# Minibinder design against a Streptococcus NUDIX domain-containing protein

Target sequence: MKQRNMTSIYLRYQNKILMLYREGSRVANHLWISSAGGHMENEELNDAQSCILRELEEELHLKVEDLVNFQMKYVTLRHTNDEIRVIYYFFAEVADLVEIVSNEGKLQWFSLEEINDLPMPIIAKKMLEHYIAVGQFDSQLYAGIMKNQDMTVSPLL

Starting binder: DDMENRMQFLNKLVKIFAMIKTDKAKEIISILNTLDVAIKSPEDQDDIIVDGAMKLLKIAEALPPSPEAEEAINVANELIDDVYDR

Co-folded model of the target and the binder:
């Protein structure tokens, strides 16, 4: 059985989340995704934090010193095609609305109310639904188990 | 690898839609053929793959409820997520 390991971060400012829209798409149905993220490299497999900070610097040119309340909030697991897919979801705040530019596409700030209407990958959508309703109000780390279209979320502490 | 995983999703979609009676059969076959070409391409075709998977998702969501329709929805979403996994 193979494993695919990824990290993802959503940047916050007050009641807003920074989302990415990939540019250069020839299709009308492009989705909004996390502010930054990517696959973990071999040397990062026990260090999701180093992975997401590397991706954040590479894609958004931000360093950990630019962040407030940087933390892992969700670890999601999905079994599909005889592969376990693990995503480590991080959240952090920026101190003010400085211009942030992604080399991956267009960034845009959305209010939490707007997130529910954004087209996004289903696993991220299920994680964000829990975050908006519950996770943003605590410092818990959650496990999310994805089966079909549903996620079962449990605190890990 | 990405191509191997994406071909597994496509093969599932082919099997599932073969069991579904619908007046959209020609449209579905066209989308499946487009996905096959895009997944096998040496060039980055992520936008075409997502577009095809989302079209199949919309078709499946409009079908009468059935185990086959629900499985088509699940697998189409898994293919979409595979492209955006990060």
């Amino acid at each position: 059985m193979k494993q695919r390991n990824m990290t993802s971060i959503y940047l916050r400012y007050q009641n807003k989340i920074l989302m990415l829209y990939r540019e250069g798409s020839r299709v009308a149905n492009h989705l909004w995704i996390s502010s930054a993220g990517g696959h973990m490299e071999n040397e990062e497999l026990n260090d999701a934090q180093s992975c997401i900070l590397r991706e954040l610097e590479e894609e958004l040119h931000l360093k950990v010193e630019d962040l407030v309340n940087f933390q892992m909030k969700y670890v999601t697991l999905r079994h599909t095609n005889d592969e376990i897919r693990v995503i480590y979801y991080f959240f952090a705040e920026v101190a003010d609305l400085v211009e942030i530019v992604s080399n991956e596409g267009k960034l845009q700030w959305f209010s939490l109310e707007e997130i529910n209407d954004l087209p996004m990958p289903i696993i991220a959508k299920k994680m964000l639904e829990h975050y908006i309703a519950v996770g943003q109000f605590d410092s818990q780390l959650y496990a999310g188990i994805m089966k079909n279209q549903d996620m079962t979320v449990s605190p890990l502490l | 690898d990405d191509m191997e995983n994406r071909m597994q999703f496509l093969n599932k979609l082919v099997k599932i839609f073969a069991m579904i009676k619908t007046d959209k059969a020609k449209e579905i076959i066209s989308i499946l053929n487009t996905l096959d070409v895009a997944i096998k391409s040496p060039e980055d075709q992520d936008d075409i793959i997502v577009d095809g998977a989302m079209k199949l998702l919309k078709i499946a969501e409009a079908l009468p409820p059935s185990p086959e329709a629900e499985e088509a929805i699940n697998v189409a979403n898994e293919l979409i997520d595979d492209v955006y996994d990060r």

All structures and outcomes here come from a structural model, so they are plausible predictions that no experiment has checked.

## P65D

What does aspartate do in place of the binder's P65, a loop residue with no lasting target contact?

The replacement is predicted to be tolerated, without benefit. D65 also stays clear of the target, and the starting design remains the parent sequence.

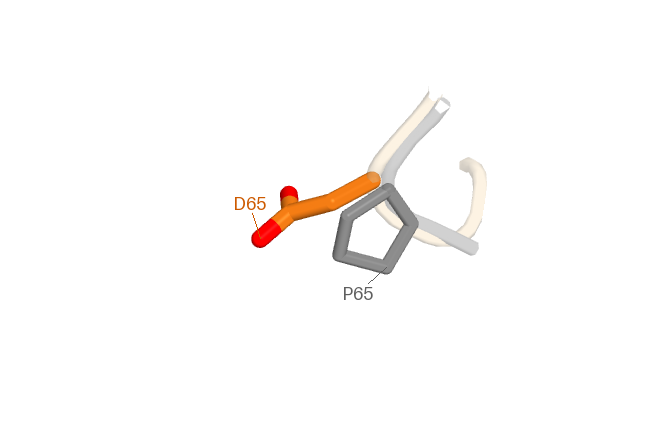
P65D, with no target residue near enough to draw; close-ups show the old side chain in gray, the new in orange and target residues in blue. Each close-up shows one of several predicted models, with close polar atoms joined by dashes; the text follows the consensus of the predictions, so the two can differ.

## I48V

Binder I48, in helix 3, only grazes target V27. What if it is shortened to valine?

Predicted affinity is essentially unchanged. V48 grazes the same residue, so the missing methyl group probably contributed little. Isoleucine stays.

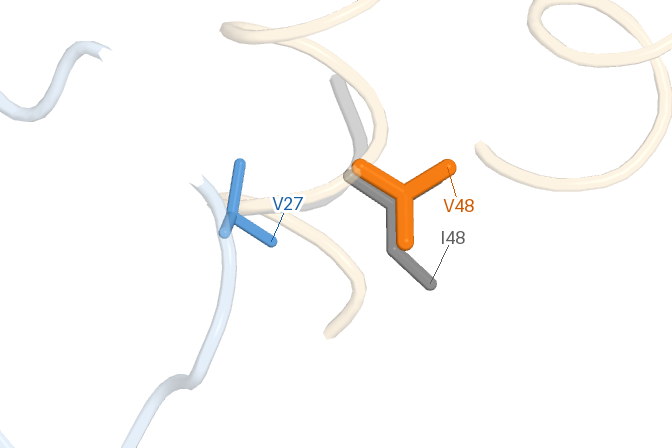
I48V beside target V27.

## M54Y

How does tyrosine compare with the binder's M54, which rests against target N29 and L31 from helix 3?

This candidate outperforms in silico and becomes the parent sequence. Y54 lies against target H30 and L31, where its ring may cover the loop better. Nearby, binder D47 gains a salt bridge to target R26, although salt bridges elsewhere are lost.

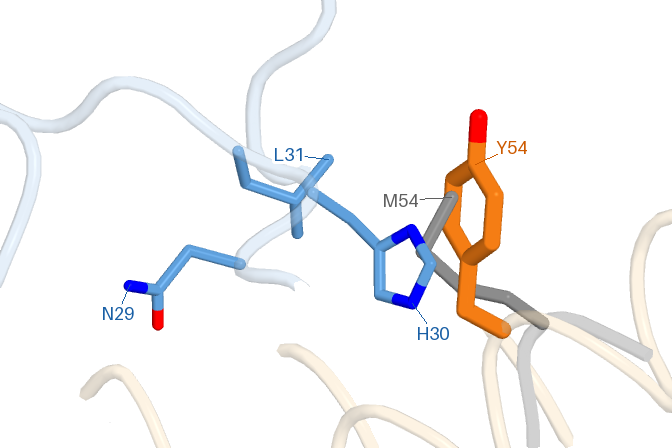
M54Y with target N29, H30 and L31.

## N5S + Y54I + R86M

In the binder, N5 of helix 1 hydrogen-bonds to target N81, and Y54 covers target H30 and L31. The terminal R86 touches target I33 and pairs with E59, but sits near the like-charged R22. What happens when all three change?

The result is a better predicted binder, and all three replacements are carried forward. S5 keeps a backbone hydrogen bond with target N81 and adds a bond to R85, while I54 contacts target N29 and L31. M86 settles among target I87, P121 and I123, a nonpolar patch that should suit methionine. No one replacement can be given the credit.

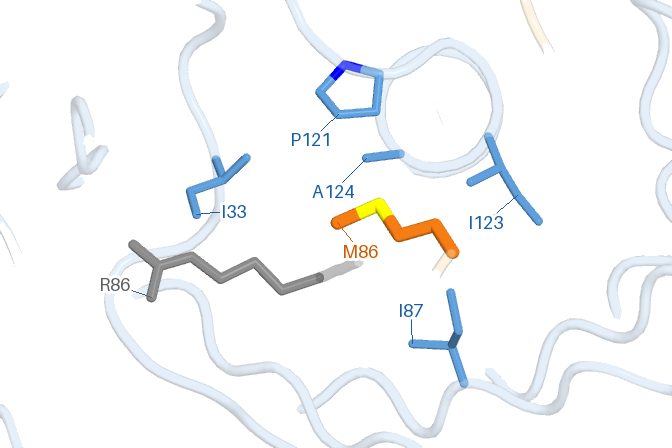
R86M, with the old binder overlaid on the new pose, among target I33, I87, P121, I123 and A124.

## D85G

The binder's D85, in the C-terminal tail, forms a salt bridge with target R4 and contacts M6 and H39. What comes of removing its side chain?

Glycine is predicted to be advantageous and joins the parent sequence. G85 only brushes those residues, so its own contacts do not explain the gain. Its flexibility or small size may help the tail seat the neighboring M86.

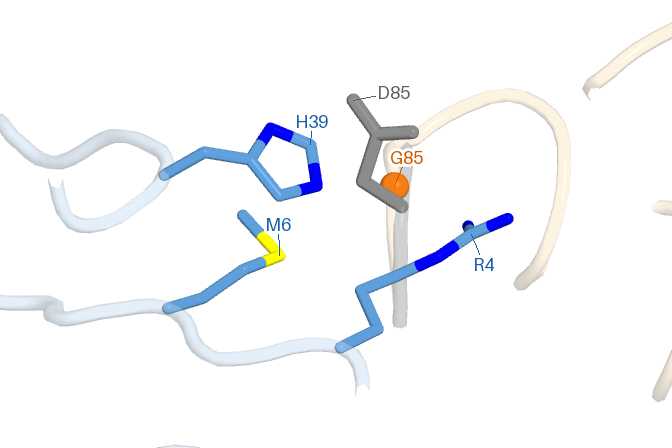
D85G near target R4, M6 and H39.

## I73K

Binder I73 leans on target Q149 from helix 4. How does lysine fare there?

It performs about equally in silico and is not kept. K73 scarcely reaches Q149, but binder N77 gains a hydrogen bond to that residue, which may compensate.

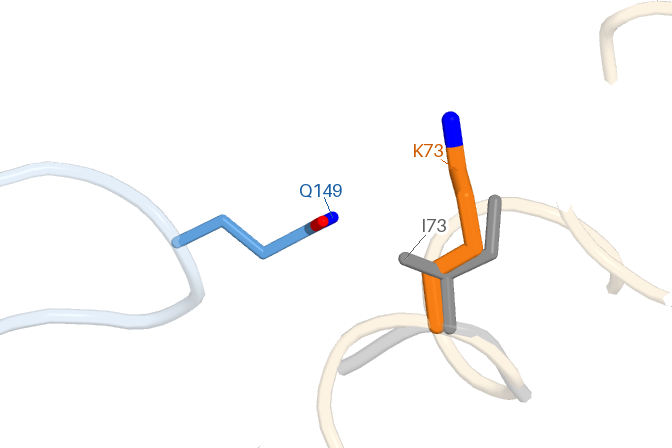
I73K beside target Q149.

## N74Y

What follows when tyrosine replaces the binder's N74, which hydrogen-bonds from helix 4 to target N148 and Q149?

Predicted affinity is lower, so asparagine stays. Y74 lies against both residues without bonding to them. A small amide probably matches these polar partners better than a bulky ring does.

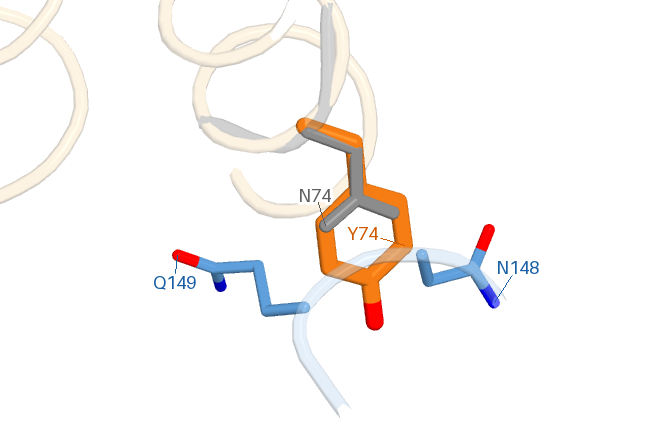
N74Y with target N148 and Q149.

## I80V

Binder I80, in helix 4, makes only glancing contact with target L31. What does valine change?

The predicted effect is neutral, and the parent sequence stands. V80 fits against L31 more fully, but binder contacts with target R26 and A28 are lost, perhaps offsetting this.

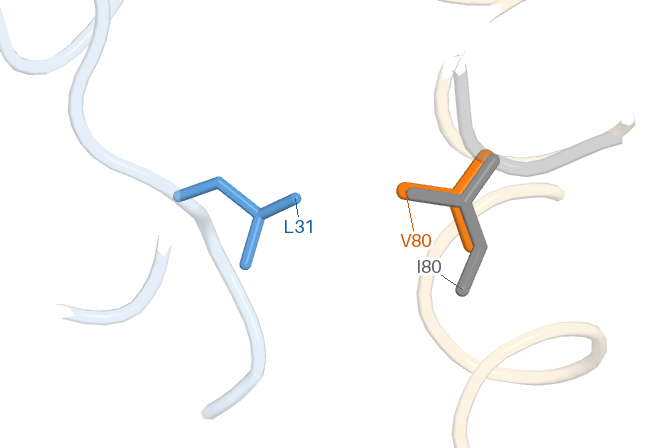
I80V beside target L31.

## D46W

The binder's D46, in helix 3, shares a backbone hydrogen bond with target R26 and touches V27 and A28. What does tryptophan do here?

It is predicted to be tolerated, but is not adopted. W46 spreads over target R22, E23, G24 and H30 while giving up the old contacts. This target loop seems to accept different arrangements about equally.

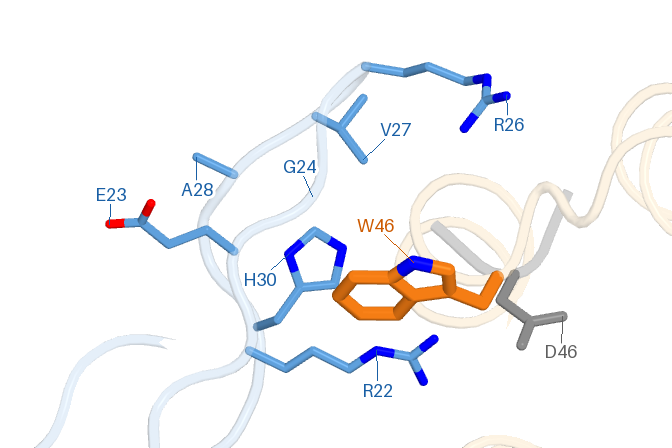
D46W with target R22, E23, G24, R26, V27, A28 and H30.

## G85N

Binder G85 sits just within reach of target R4, M6 and H39. How does asparagine compare?

The candidate is a poorer predicted binder and is dropped. N85 presses against target M6 and H39, much as aspartate did. Both trail glycine, suggesting that the trouble lies in having a side chain here, charged or not.

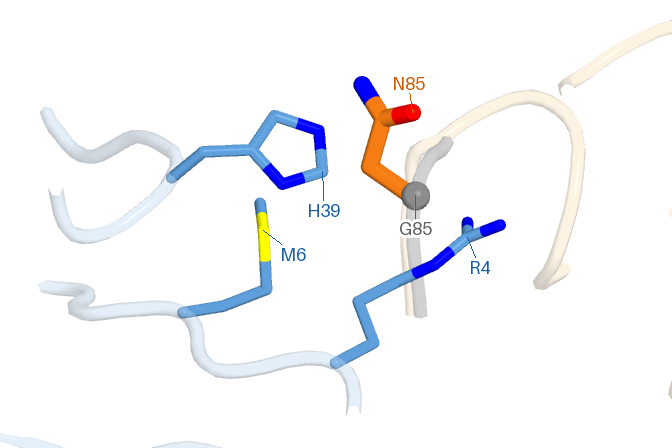
G85N near target R4, M6 and H39.

## M86D

What if aspartate replaces the binder's M86, which nestles among target I87, P121 and I123?

This is predicted to destabilize the complex severely, so methionine stays. The binder shifts, and D86 leaves the patch to hydrogen-bond with target S34. A short, charged side chain is probably a poor substitute on that nonpolar surface.

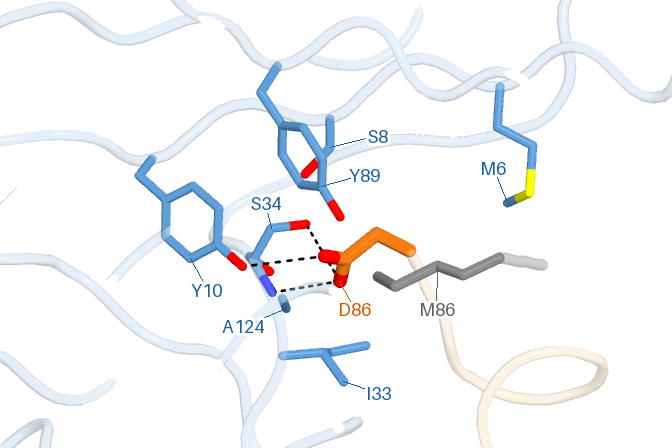
M86D, with the old binder overlaid on the new pose, near target M6, I33, S34 and A124.

## G85L

What does leucine do in place of binder G85, with its faint contacts to target R4, M6 and H39?

It underperforms in silico by a wide margin and is discarded. L85 turns toward target I87, where it may compete with binder M86 for room. Acidic, neutral polar and hydrophobic side chains have now all fallen short of glycine.

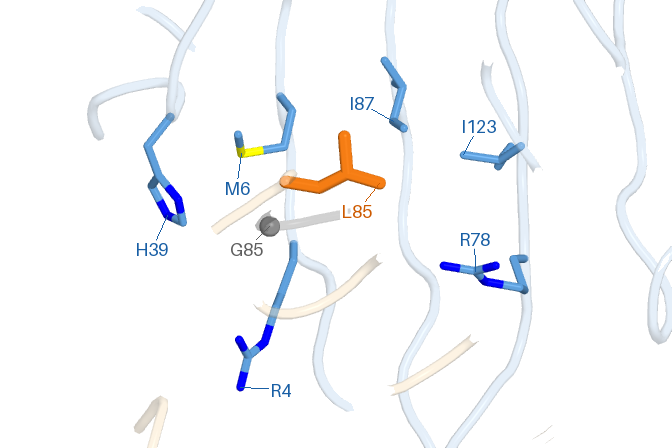
G85L with target R4, M6, H39, I87 and I123.

## D1Y

The binder's first residue, D1, has no persistent target contact. What does tyrosine change?

Predicted affinity stays about level, and aspartate is retained. Y1 finds no partner either, probably being too far from the interface to matter.

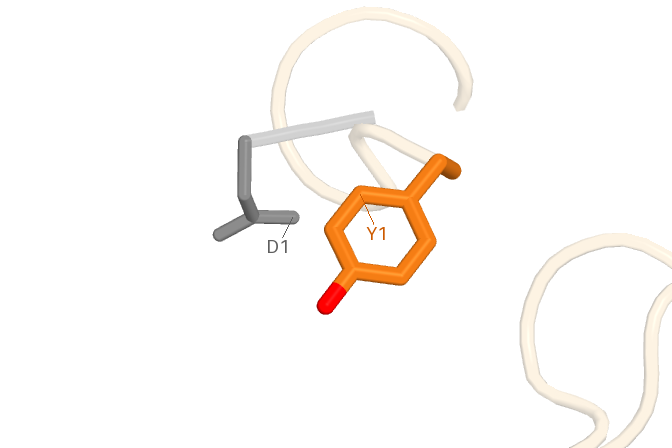
D1Y, with the old binder overlaid on the new pose and no target residue close enough to draw.

## D81E + G85L + M86R

Binder D81, in helix 4, pairs with target R78 and hydrogen-bonds to the backbone of I122 and I123. Binder G85 skims the surface, and M86 covers the patch around target I87. What happens when these change together?

The candidate is a far poorer predicted binder and is set aside. The pose shifts, and E81 forms salt bridges with target R78 and R85 but loses the backbone bonds. L85 contacts target M6, H39 and R85, while R86 abandons the nonpolar patch. G85L alone causes a large predicted loss, so the cost of the other two is uncertain.

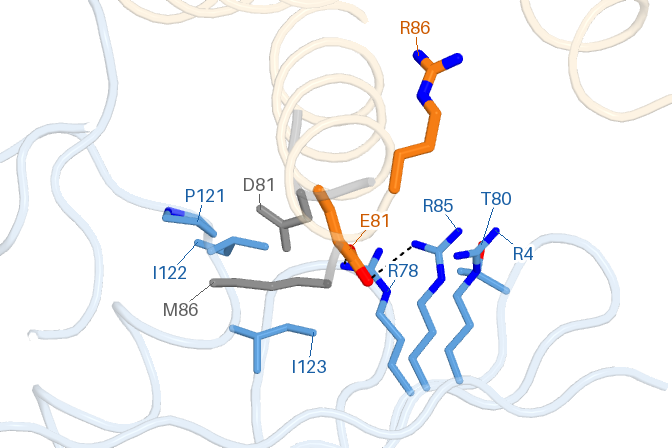
D81E and M86R with target R4, R78, R85, P121, I122 and I123.

## N77Y

Binder N77 touches target I122 from helix 4. How does tyrosine fare in its place?

The replacement is predicted to be tolerated, with no gain, and is not carried forward. Y77 keeps I122 and also reaches target Q149. There appears to be room for a ring, but little reward for it.

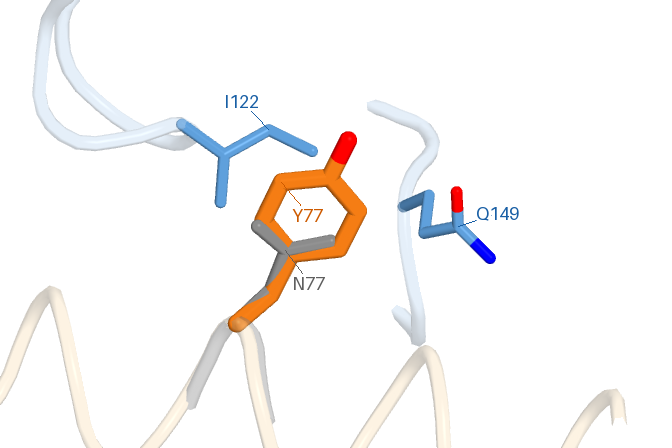
N77Y with target I122 and Q149.

## F9T + E43D + D44N

The binder's F9, in helix 1, lies on target T80 and N81. In a binder loop, E43 pairs with target R26, which D44 just brushes. What does replacing all three do?

The candidate matches the parent sequence in silico and does not displace it. T9 hydrogen-bonds to target N81, the shorter D43 loses the salt bridge, and N44 remains marginal. That bridge seems dispensable, although opposing effects could be cancelling.

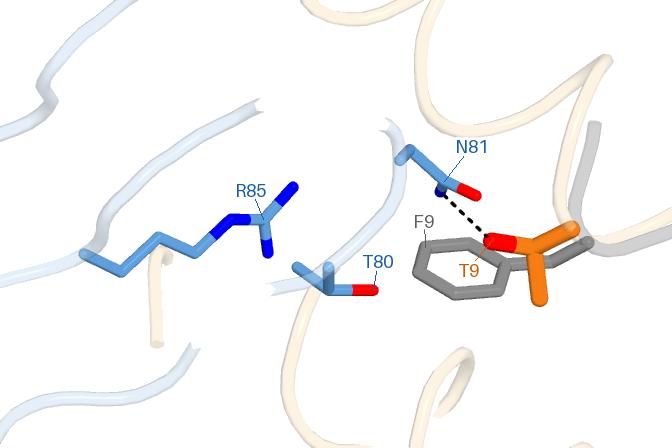
F9T with target T80, N81 and R85.

## D44N + N77V + D81S

Binder D44 grazes target R26, N77 touches target I122, and D81 links target R78 with the backbone of I122 and I123. How does the binder respond to this combination?

It is predicted to be highly damaging and is rejected. The model cannot place the binder reliably, so no new contacts can be described. D81S is the likeliest cause, since serine lacks aspartate's charge and reach, while D44N and a different replacement at 77 appear in tolerated candidates. This candidate does not isolate it, however.

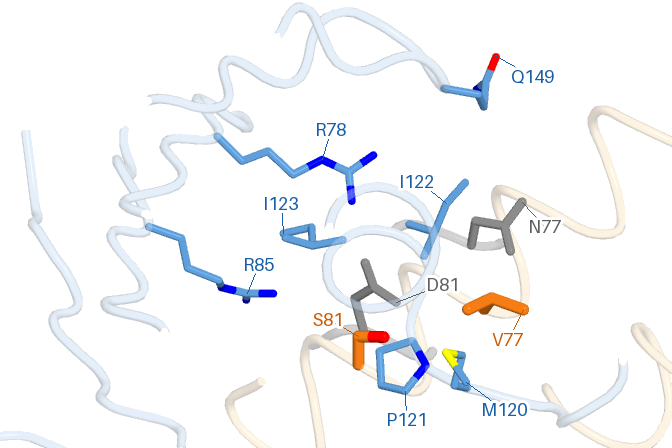
D81S and N77V with target R78, P121, I122, I123 and Q149.

## E78H

The binder's E78 hydrogen-bonds to target T80 from helix 4. What is the effect of histidine?

It is predicted to destabilize the complex, so glutamate stays. H78 still bonds to T80 and also lies against target R78. Losing a negative charge near that arginine may explain the decline.

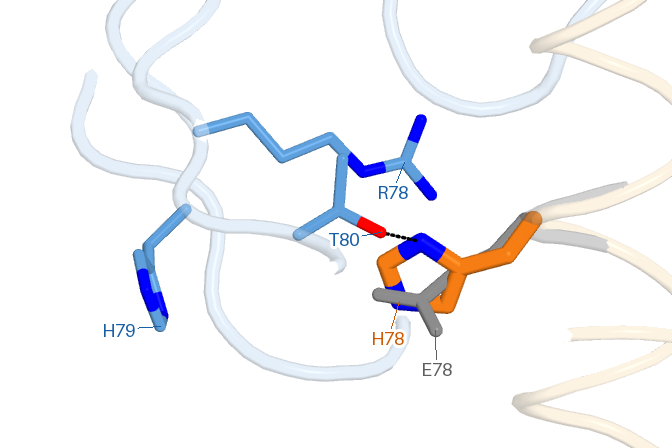
E78H with target R78, H79 and T80.

## The final design

The best design carries N5S + M54I + D85G + R86M relative to the start. It is a far better predicted binder, with a confidently modelled interface.

Final sequence: DDMESRMQFLNKLVKIFAMIKTDKAKEIISILNTLDVAIKSPEDQDDIIVDGAIKLLKIAEALPPSPEAEEAINVANELIDDVYGM

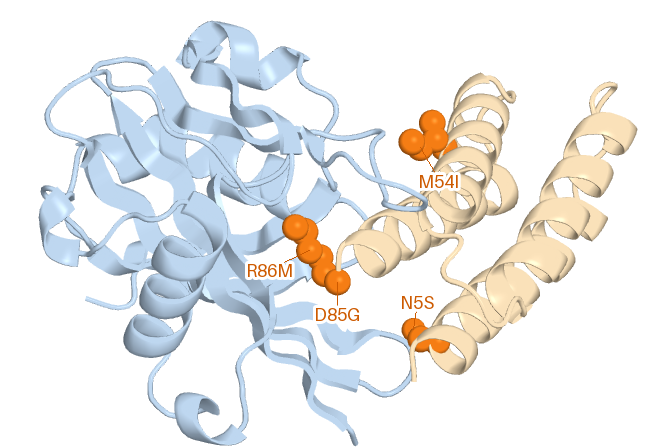
The final complex, with the target in pale blue, the binder in pale orange and side chains that differ from the start as orange spheres.

## What does this target want from a binder?

The predictions favor an interface built on the binder's helix 4 and tail. They support glycine at 85, followed by a nonpolar side chain such as M86 against target I87, P121 and I123. Aspartate, asparagine or leucine at 85, and aspartate at 86, are best avoided.

Along helix 4, they favor a small hydrogen-bonding residue at 74 for target N148 and Q149, and an acid at 78 near target T80 and R78. Binder D81 looks worth preserving for its links to target R78 and the I122 and I123 backbone, although it is only replaced in combinations. Binder D82 pairs with target R4 and R85, and Y84 contacts target L31, I33 and P121, but neither is tested.

Elsewhere, tyrosine at binder position 54 is favored over methionine against the target's H30 loop. Isoleucine there and serine at 5 are supported only as part of a joint change. The replacements tried at binder positions 1, 9, 43, 44, 46, 48, 65, 73 and 80, and tyrosine at 77, can be accommodated with little predicted effect, so extra contact alone is no guide to a better design.